The target is a K Homology domain-containing protein from a Thermoproteota archaeon. Its site spans strands and helices, mixing hydrophobic side chains with charged ones, and the binder is a 72-residue helical minibinder.

Target sequence: MSSSIIVRISQNFISKIKKEPSLIEEIERYASSTIQIDETASSLIIKGKDNKSDVLKARDFVIALDNCVDENVAKEILRRDAMLYLIDLKEVVSKDEVKRIMARIIGEGGKIKSKISEATGCHITINDSKILLIGNFDEIEYARQAIQIIVDGSPFARLFKYLDKVKREKQLKQIEEYTK

Starting binder: MDPKALAFRFVAQYIDDAKEGKRAGIDDATLRAQLLDVADYFVEFLAKNYPEDVDPAEFRRELQEMIRRKLQ

A model of the two together, with the target as the first chain:
């Protein structure tokens, strides 16, 4: 039984896939899916071919590329147990706060974003008002909570305390997996 | 960490995708079937990876109710 999903995309992404159809072909091959472009609706129609199809991975890869995620990072979605979670700050905070809160998430020289990514293992891409989290289920939740601390207006000291806790929890899990 | 809460957030994202599909003309029965497949995926994933955090039958009903309410 195959499933089907529609993904909204930008006109820039439509132009990109027309010039580089190999991107779509790779998604189709890996996810055992077919992808049709609906230019009028600015969307892709992704249909699974069989019971091995993974239209959710195809959706995640498309969204990653449409939001300027590095292609090597986006390909991690296709190759391993990675998912994509999107936070659109326009949906979470008032419009007057979006730039200020995003600047806090990035930090001077990208240092806050880097600290979150390093502690959690989650890749973080920012595009306009959107924050894209790419990683496994646990990595995404660690990063999402770190970002929520900043969105809530908490001091960075609370963020850093949380990130230290995350590092400890990940170390303990690593030891447990090794000894199994 | 609350694996059920994160799973709900993921399903909410896929419901938003379904609403875009509804606006693009996909019928409600097809969209509901897709979302039920998504719900089953997360029920099975949590039951396998977080068995102490989920009652699969109860979680399935919770996700199905969320889909029904939000897809309206």
């Amino acid at each position: 039984m195959s499933s089907s999903i529609i993904v909204r995309i930008s006109q820039n992404f439509i132009s990109k896939i027309k010039k580089e159809p190999s991107l779509i072909e790779e998604i189709e091959r890996y996810a055992s899916s077919t992808i049709q472009i609906d230019e009028t609706a600015s969307s892709l129609i992704i249909k699974g071919k069989d019971n091995k199809s993974d239209v959710l991975k195809a959706r995640d890869f498309v969204i990653a590329l449409d939001n300027c995620v590095d292609e090597n990072v986006a390909k991690e979605i296709l190759r391993r147990d990675a998912m994509l979670y999107l936070i659109d700050l326009k949906e979470v905070v008032s419009k007057d706060e979006v730039k200020r809160i995003m600047a806090r998430i990035i930090g001077e020289g990208g240092k806050i974003k880097s600290k979150i990514s390093e502690a959690t293992g989650c890749h973080i891409t920012i595009n306009d008002s959107k924050i894209l989290l790419i990683g496994n289920f646990d990595e995404i939740e660690y990063a999402r909570q770190a970002i929520q601390i900043i969105v809530d207006g908490s001091p960075f000291a609370r963020l850093f305390k949380y990130l230290d806790k995350v590092k400890r929890e990940k170390q303990l899990k690593q030891i447990e997996e090794y000894t199994k | 960490m609350d694996p059920k809460a994160l799973a709900f957030r993921f399903v909410a994202q896929y419901i938003d995708d379904a609403k875009e599909g509804k606006r693009a003309g996909i019928d409600d029965a097809t969209l509901r079937a897709q979302l039920l497949d998504v719900a089953d995926y997360f029920v099975e994933f949590l039951a396998k990876n977080y068995p102490e955090d989920v009652d699969p039958a109860e979680f399935r009903r919770e996700l199905q109710e969320m889909i029904r309410r939000k897809l309206q």

All structures and outcomes here are computed, with each effect resting on a prediction of the interface rather than a measurement.

Problem: Give a verdict on L6T/Q34T: is predicted binding tighter, looser or the same?

Solution: Tighter, so both changes enter the running best. In the binder's first helix, Thr6 keeps leucine's contacts with target Phe137 and Glu141 and adds a hydrogen bond to that glutamate. In the second helix, Thr34 retains glutamine's hydrogen bond to the backbone of target Ser4 and now rests against Ser3. Binder Arg9 also gains a salt bridge with target Glu141. This variant alone cannot divide the credit.

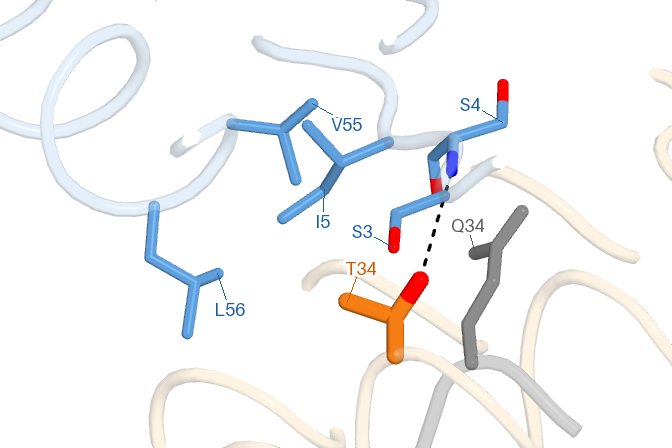
Q34T, with the old side chain gray, the new one orange, and target residues including Ser3, Ser4 and Ile5 blue. Only one of the repeated predictions is pictured each time, with dashes for its possible hydrogen bonds; the text follows the consensus of the predictions, so the two can differ.

Problem: If T34Q were made, would predicted binding suffer?

Solution: Yes, it would. The restored glutamine touches target Ser4 and Ile5 but makes no backbone hydrogen bond, and binder Asp17 and Thr30 lose contacts. Since Thr6 is still present, Thr34 matters in its own right, perhaps because a short side chain fits better beside the target's strand.

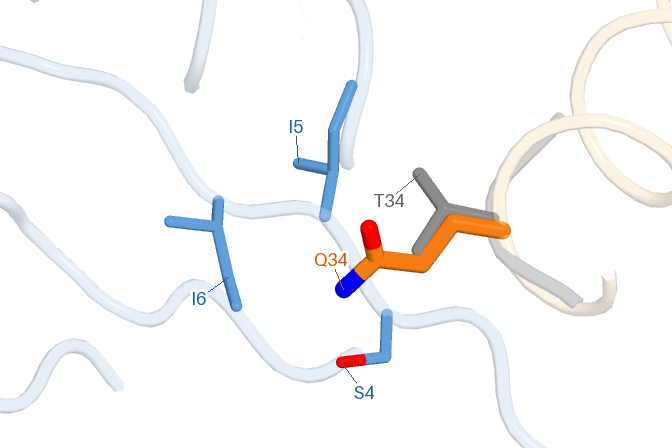
T34Q near target Ser4, Ile5 and Ile6, with the old binder overlaid on the new pose.

Problem: True or false: the F45Y variant is predicted to bind less tightly than the running best.

Solution: False; the two are roughly equal, and Phe45 stays. On the second helix, tyrosine keeps the contact with target Phe137 and also reaches Met83, but its hydroxyl finds no partner on the target.

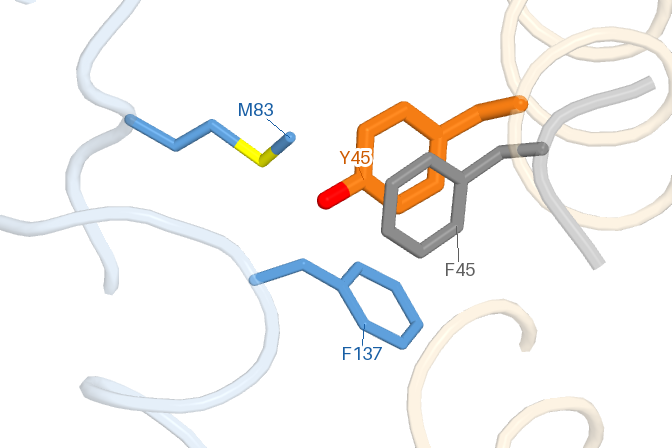
F45Y beside target Met83 and Phe137.

Problem: Predict the effect of F42T on complex formation.

Solution: It is predicted to be strongly disfavoured. Phe42, on the binder's second helix, spans target Met83 and Phe137, whereas threonine reaches only Phe137. New hydrogen bonds elsewhere do not compensate, suggesting that this hydrophobic patch needs a large nonpolar side chain.

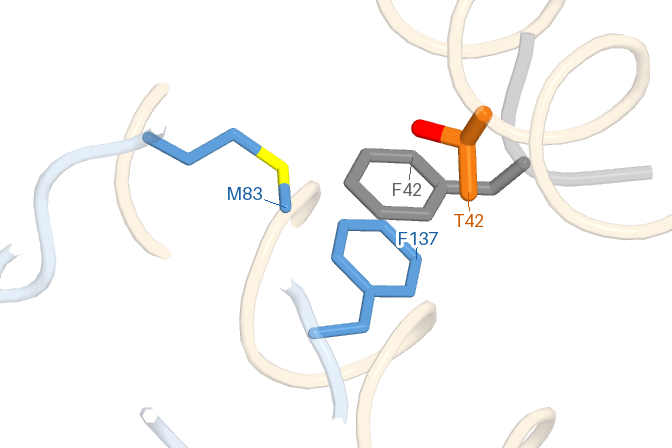
F42T beside target Met83 and Phe137.

Problem: Imagine a binder differing from the running best only by F45W. How would its predicted affinity compare?

Solution: It would be lower. Tryptophan meets target Phe137 just as phenylalanine does, so the contacts do not explain the drop. Since tyrosine is tolerated, the double ring may simply be too bulky.

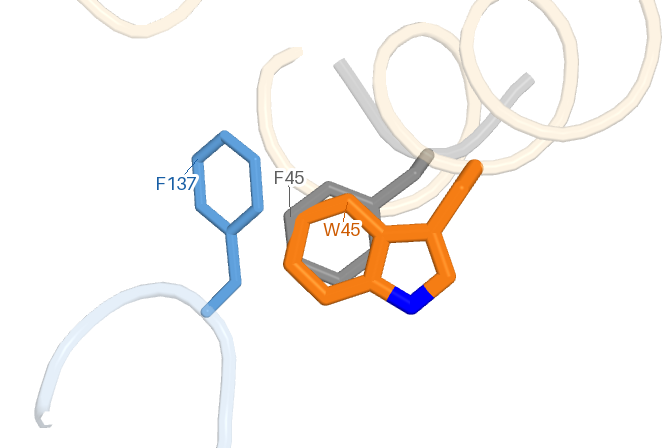
F45W beside target Phe137.

Problem: Is G21L a predicted upgrade over the running best?

Solution: Yes, and it is carried forward. Gly21, in the first helix, only grazes target Ile6, while leucine lies against both Ile6 and Arg8. It probably fills vacant space over this strand with nonpolar surface. Contacts shift elsewhere too: binder Tyr14 and Thr34 gain target Ile5, and binder Tyr41 gains target Leu56, while binder Asp17 and Thr30 lose some packing.

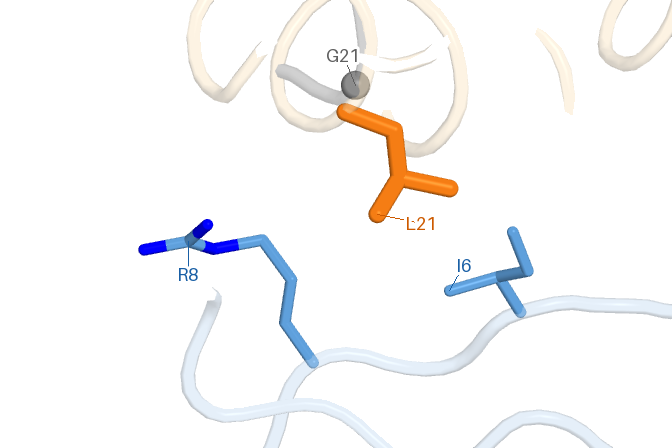
G21L beside target Ile6 and Arg8, with the old binder overlaid on the new pose.

Problem: What is the verdict on F10D: tighter, looser or the same?

Solution: Far looser, by prediction. Phe10 projects from the first helix into a patch formed by target Met83, Tyr85, Phe137 and Ile140. Aspartate keeps only Tyr85, and binder Thr6 loses its hydrogen bond to target Glu141. A short, charged group probably leaves the patch unfilled and is costly to bury.

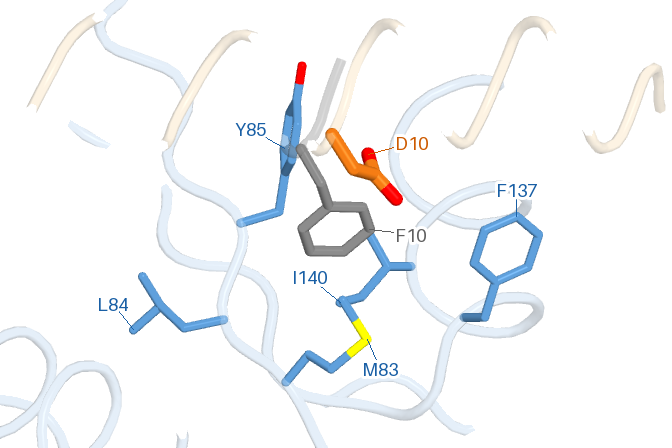
F10D among target Met83, Tyr85, Phe137 and Ile140.

Problem: Would R9F/E44G hurt predicted binding?

Solution: No, it would hold steady, and the running best stands. On the first helix, Phe9 keeps arginine's contacts with target Tyr85 and Arg144, shedding both the salt bridge to Glu141 and the like-charge encounter with Arg144. On the second, Gly44 gives up glutamate's salt bridge to target Lys52, and binder Asp40 loses its own. These bridges may contribute little, or gains may mask losses.

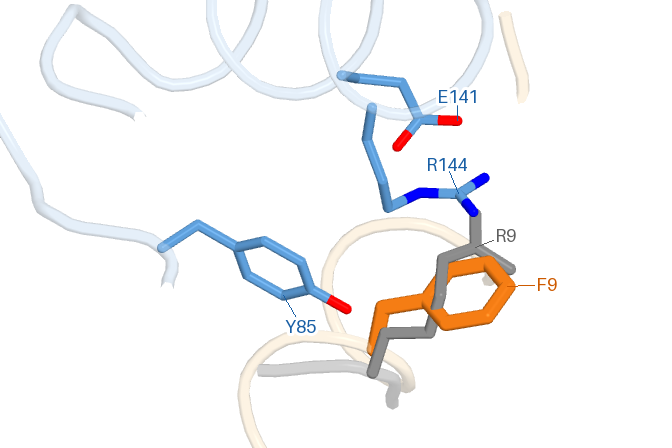
R9F beside target Tyr85, Glu141 and Arg144.

Problem: True or false: R9L weakens predicted binding.

Solution: False; it is about equal, and Arg9 stays. Leucine also rests against target Tyr85 and Arg144, with no bridge to Glu141. Arginine's attraction to Glu141 may roughly cancel its repulsion from Arg144, making an uncharged substitute an even trade.

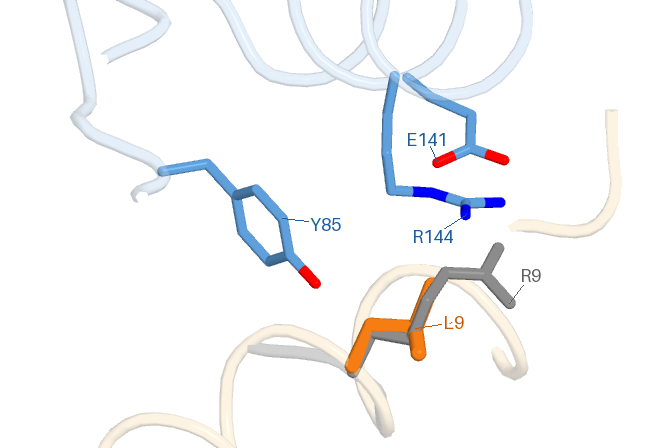
R9L beside target Tyr85, Glu141 and Arg144.

Problem: What should F10M do to complex formation?

Solution: It is predicted to leave it essentially unaffected, so Phe10 remains. Methionine preserves the contacts with target Met83, Tyr85, Phe137 and Ile140, though binder Phe42 slips off Phe137. Set beside aspartate, this suggests that the patch needs hydrophobic bulk, which need not be aromatic.

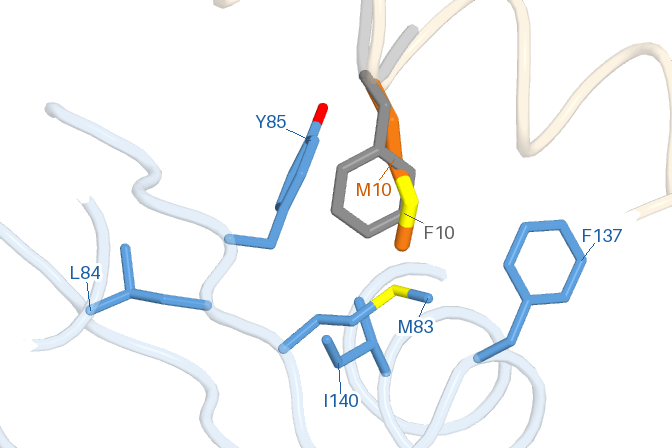
F10M among target Met83, Tyr85, Phe137 and Ile140.

Problem: Imagine the running best with only M1Y/D40E added. How would its predicted affinity compare?

Solution: It would be lower. At the binder's N-terminus, Tyr1 keeps methionine's contacts, reaches target Tyr142 and hydrogen-bonds to Asp138. On the second helix, Glu40 touches target Lys52 but lacks aspartate's salt bridge, and binder Phe42 leaves target Phe137. Neither change can be singled out, but added contacts evidently do not guarantee a gain.

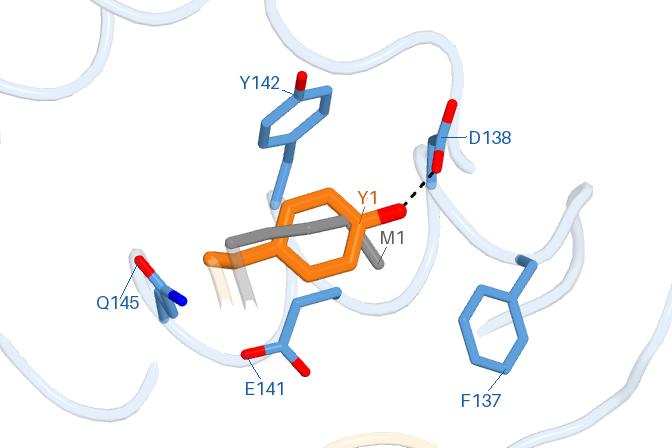
M1Y near target Phe137, Asp138, Glu141 and Tyr142.

Problem: Is Q13L a predicted upgrade?

Solution: No, it is a sideways move, and Gln13 stays. From the first helix, glutamine lies against target Tyr85 and hydrogen-bonds to the backbone of Leu86. Leucine keeps only the Tyr85 contact, so the bond seems dispensable when a similarly sized nonpolar group covers that ring.

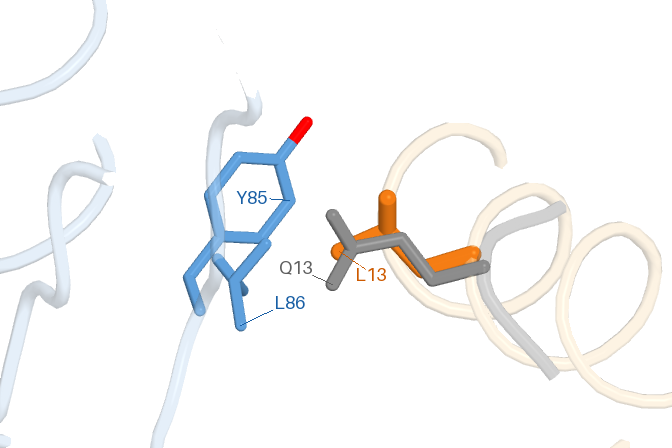
Q13L beside target Tyr85 and Leu86.

Problem: Tighter, looser or the same: what is predicted for Q13S/Y50F?

Solution: Looser. Ser13 scarcely reaches target Tyr85 and loses the bond to Leu86. In the loop after the binder's second helix, Phe50 still meets target Phe137 but lacks the hydroxyl that bonds tyrosine to Asp138. Either loss, or both, could be responsible.

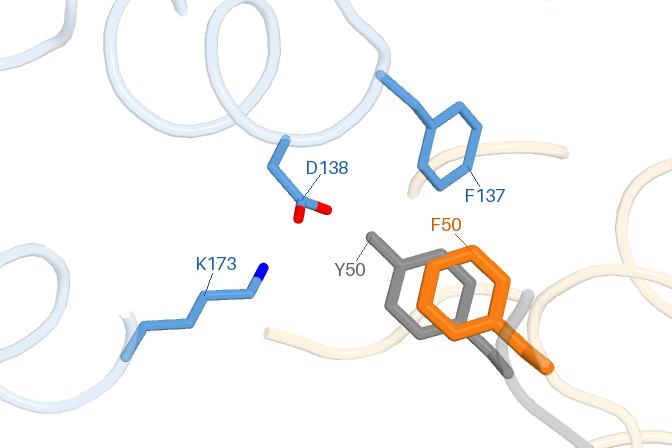
Y50F near target Phe137, Asp138 and Lys173.

Problem: If L21Y/Y50K were made, would predicted binding suffer?

Solution: Yes, badly. Tyr21 adds target Val7 to leucine's contacts with Ile6 and Arg8. Lys50 still touches target Phe137 and trades the hydrogen bond to Asp138 for a salt bridge, but brings positive charge close to target Lys173. That repulsion, the missing ring at 50 or crowding at 21 might each contribute; the pair does not separate them.

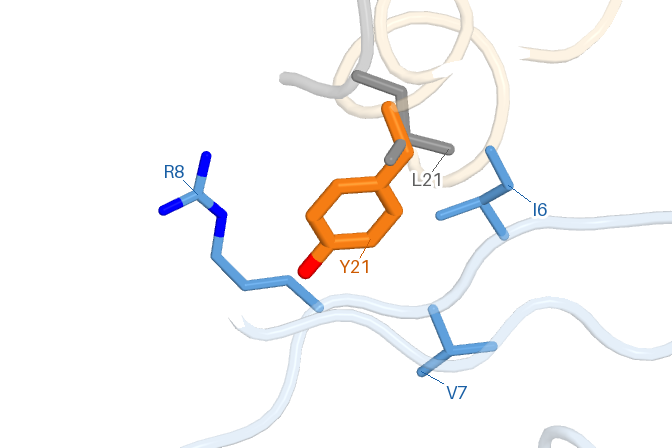
L21Y beside target Ile6, Val7 and Arg8.

Problem: True or false: the T6K/D37H variant is predicted to bind less tightly than the running best.

Solution: True, and by a wide margin. Lys6 exchanges threonine's hydrogen bond to target Glu141 for a salt bridge to Asp138. On the second helix, His37 presses against target Ser3 and Val55, where aspartate only skims Ser3 and Lys52. Binder Met1 and Phe42 both lose target Phe137, so one or both larger side chains may disturb the fit.

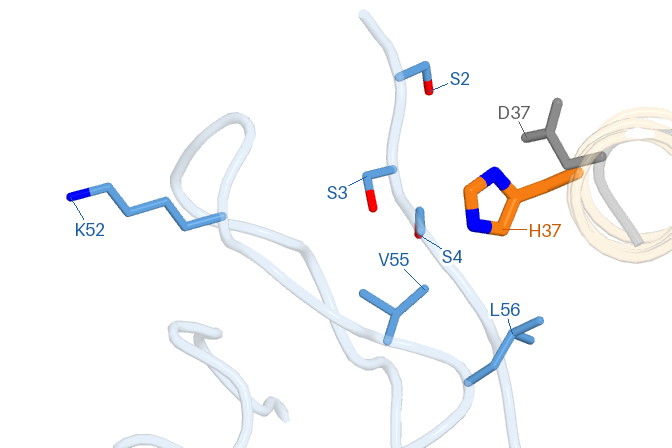
D37H near target Ser3, Lys52 and Val55.

Problem: Predict how D40V/L46Y affects complex formation.

Solution: It is predicted to be strongly disfavoured. Val40 loses aspartate's salt bridge to target Lys52, Tyr46 loses leucine's contact with target Phe137, and neither makes lasting contact with the target. Binder Leu21 and Tyr41 lose packing too. The Asp40 bridge also vanishes harmlessly with Q13L, which casts suspicion on the bulkier Tyr46, though neither change is tested alone.

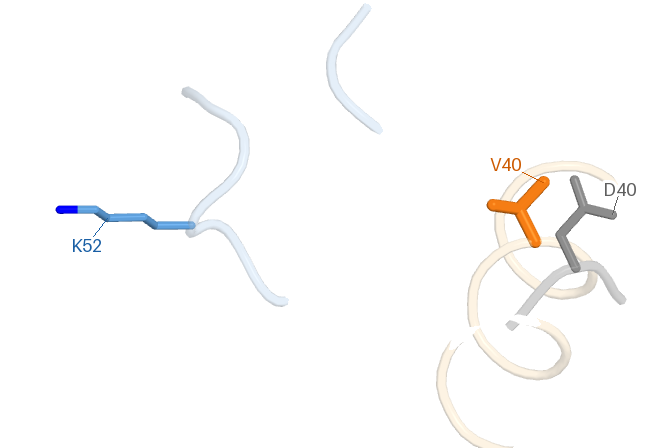
D40V near target Lys52.

Problem: Imagine a version differing only by Q13A/F45Y. How would its predicted affinity compare?

Solution: It would be much lower. Ala13 hardly reaches target Tyr85 and loses the bond to Leu86, and binder Arg9 also leaves Tyr85. Tyr45 keeps phenylalanine's contacts with target Met83 and Phe137. Because F45Y alone is neutral, albeit before G21L, the small alanine is the likelier cause.

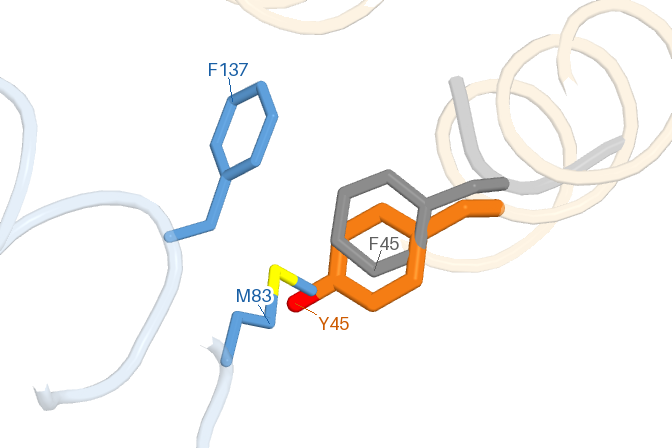
F45Y beside target Met83 and Phe137.

The best design overall carries L6T/G21L/Q34T. It is predicted to bind far better than the start, with a confidently modelled interface.

Final binder: MDPKATAFRFVAQYIDDAKELKRAGIDDATLRATLLDVADYFVEFLAKNYPEDVDPAEFRRELQEMIRRKLQ

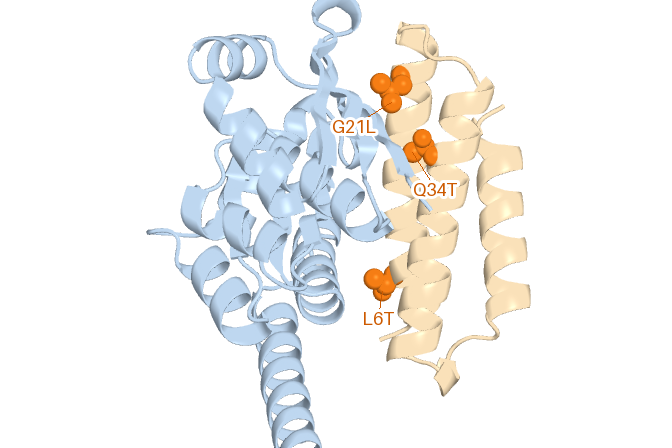
The final complex, target pale blue and binder pale orange, with side chains that differ from the start as orange spheres.

What does this target want? The predictions favour hydrophobic cover of its patch around Met83, Tyr85, Phe137 and Ile140. On the binder, that means phenylalanine or methionine at 10, phenylalanine at 42, and phenylalanine or tyrosine at 45. Along the target's N-terminal strand, they favour leucine at binder position 21 and threonine at 34, and over target Tyr85, glutamine or leucine at 13. Thr6, Leu46 and Tyr50 of the binder are worth retaining, though the evidence comes only from paired changes, while position 9 tolerates nonpolar replacements.

The predictions argue against aspartate at 10, threonine at 42, tryptophan at 45 and, less certainly, very small residues at 13. They also caution against chasing salt bridges: the variants that put lysine beside target Asp138 fare poorly, whereas several that lose a bridge hold steady.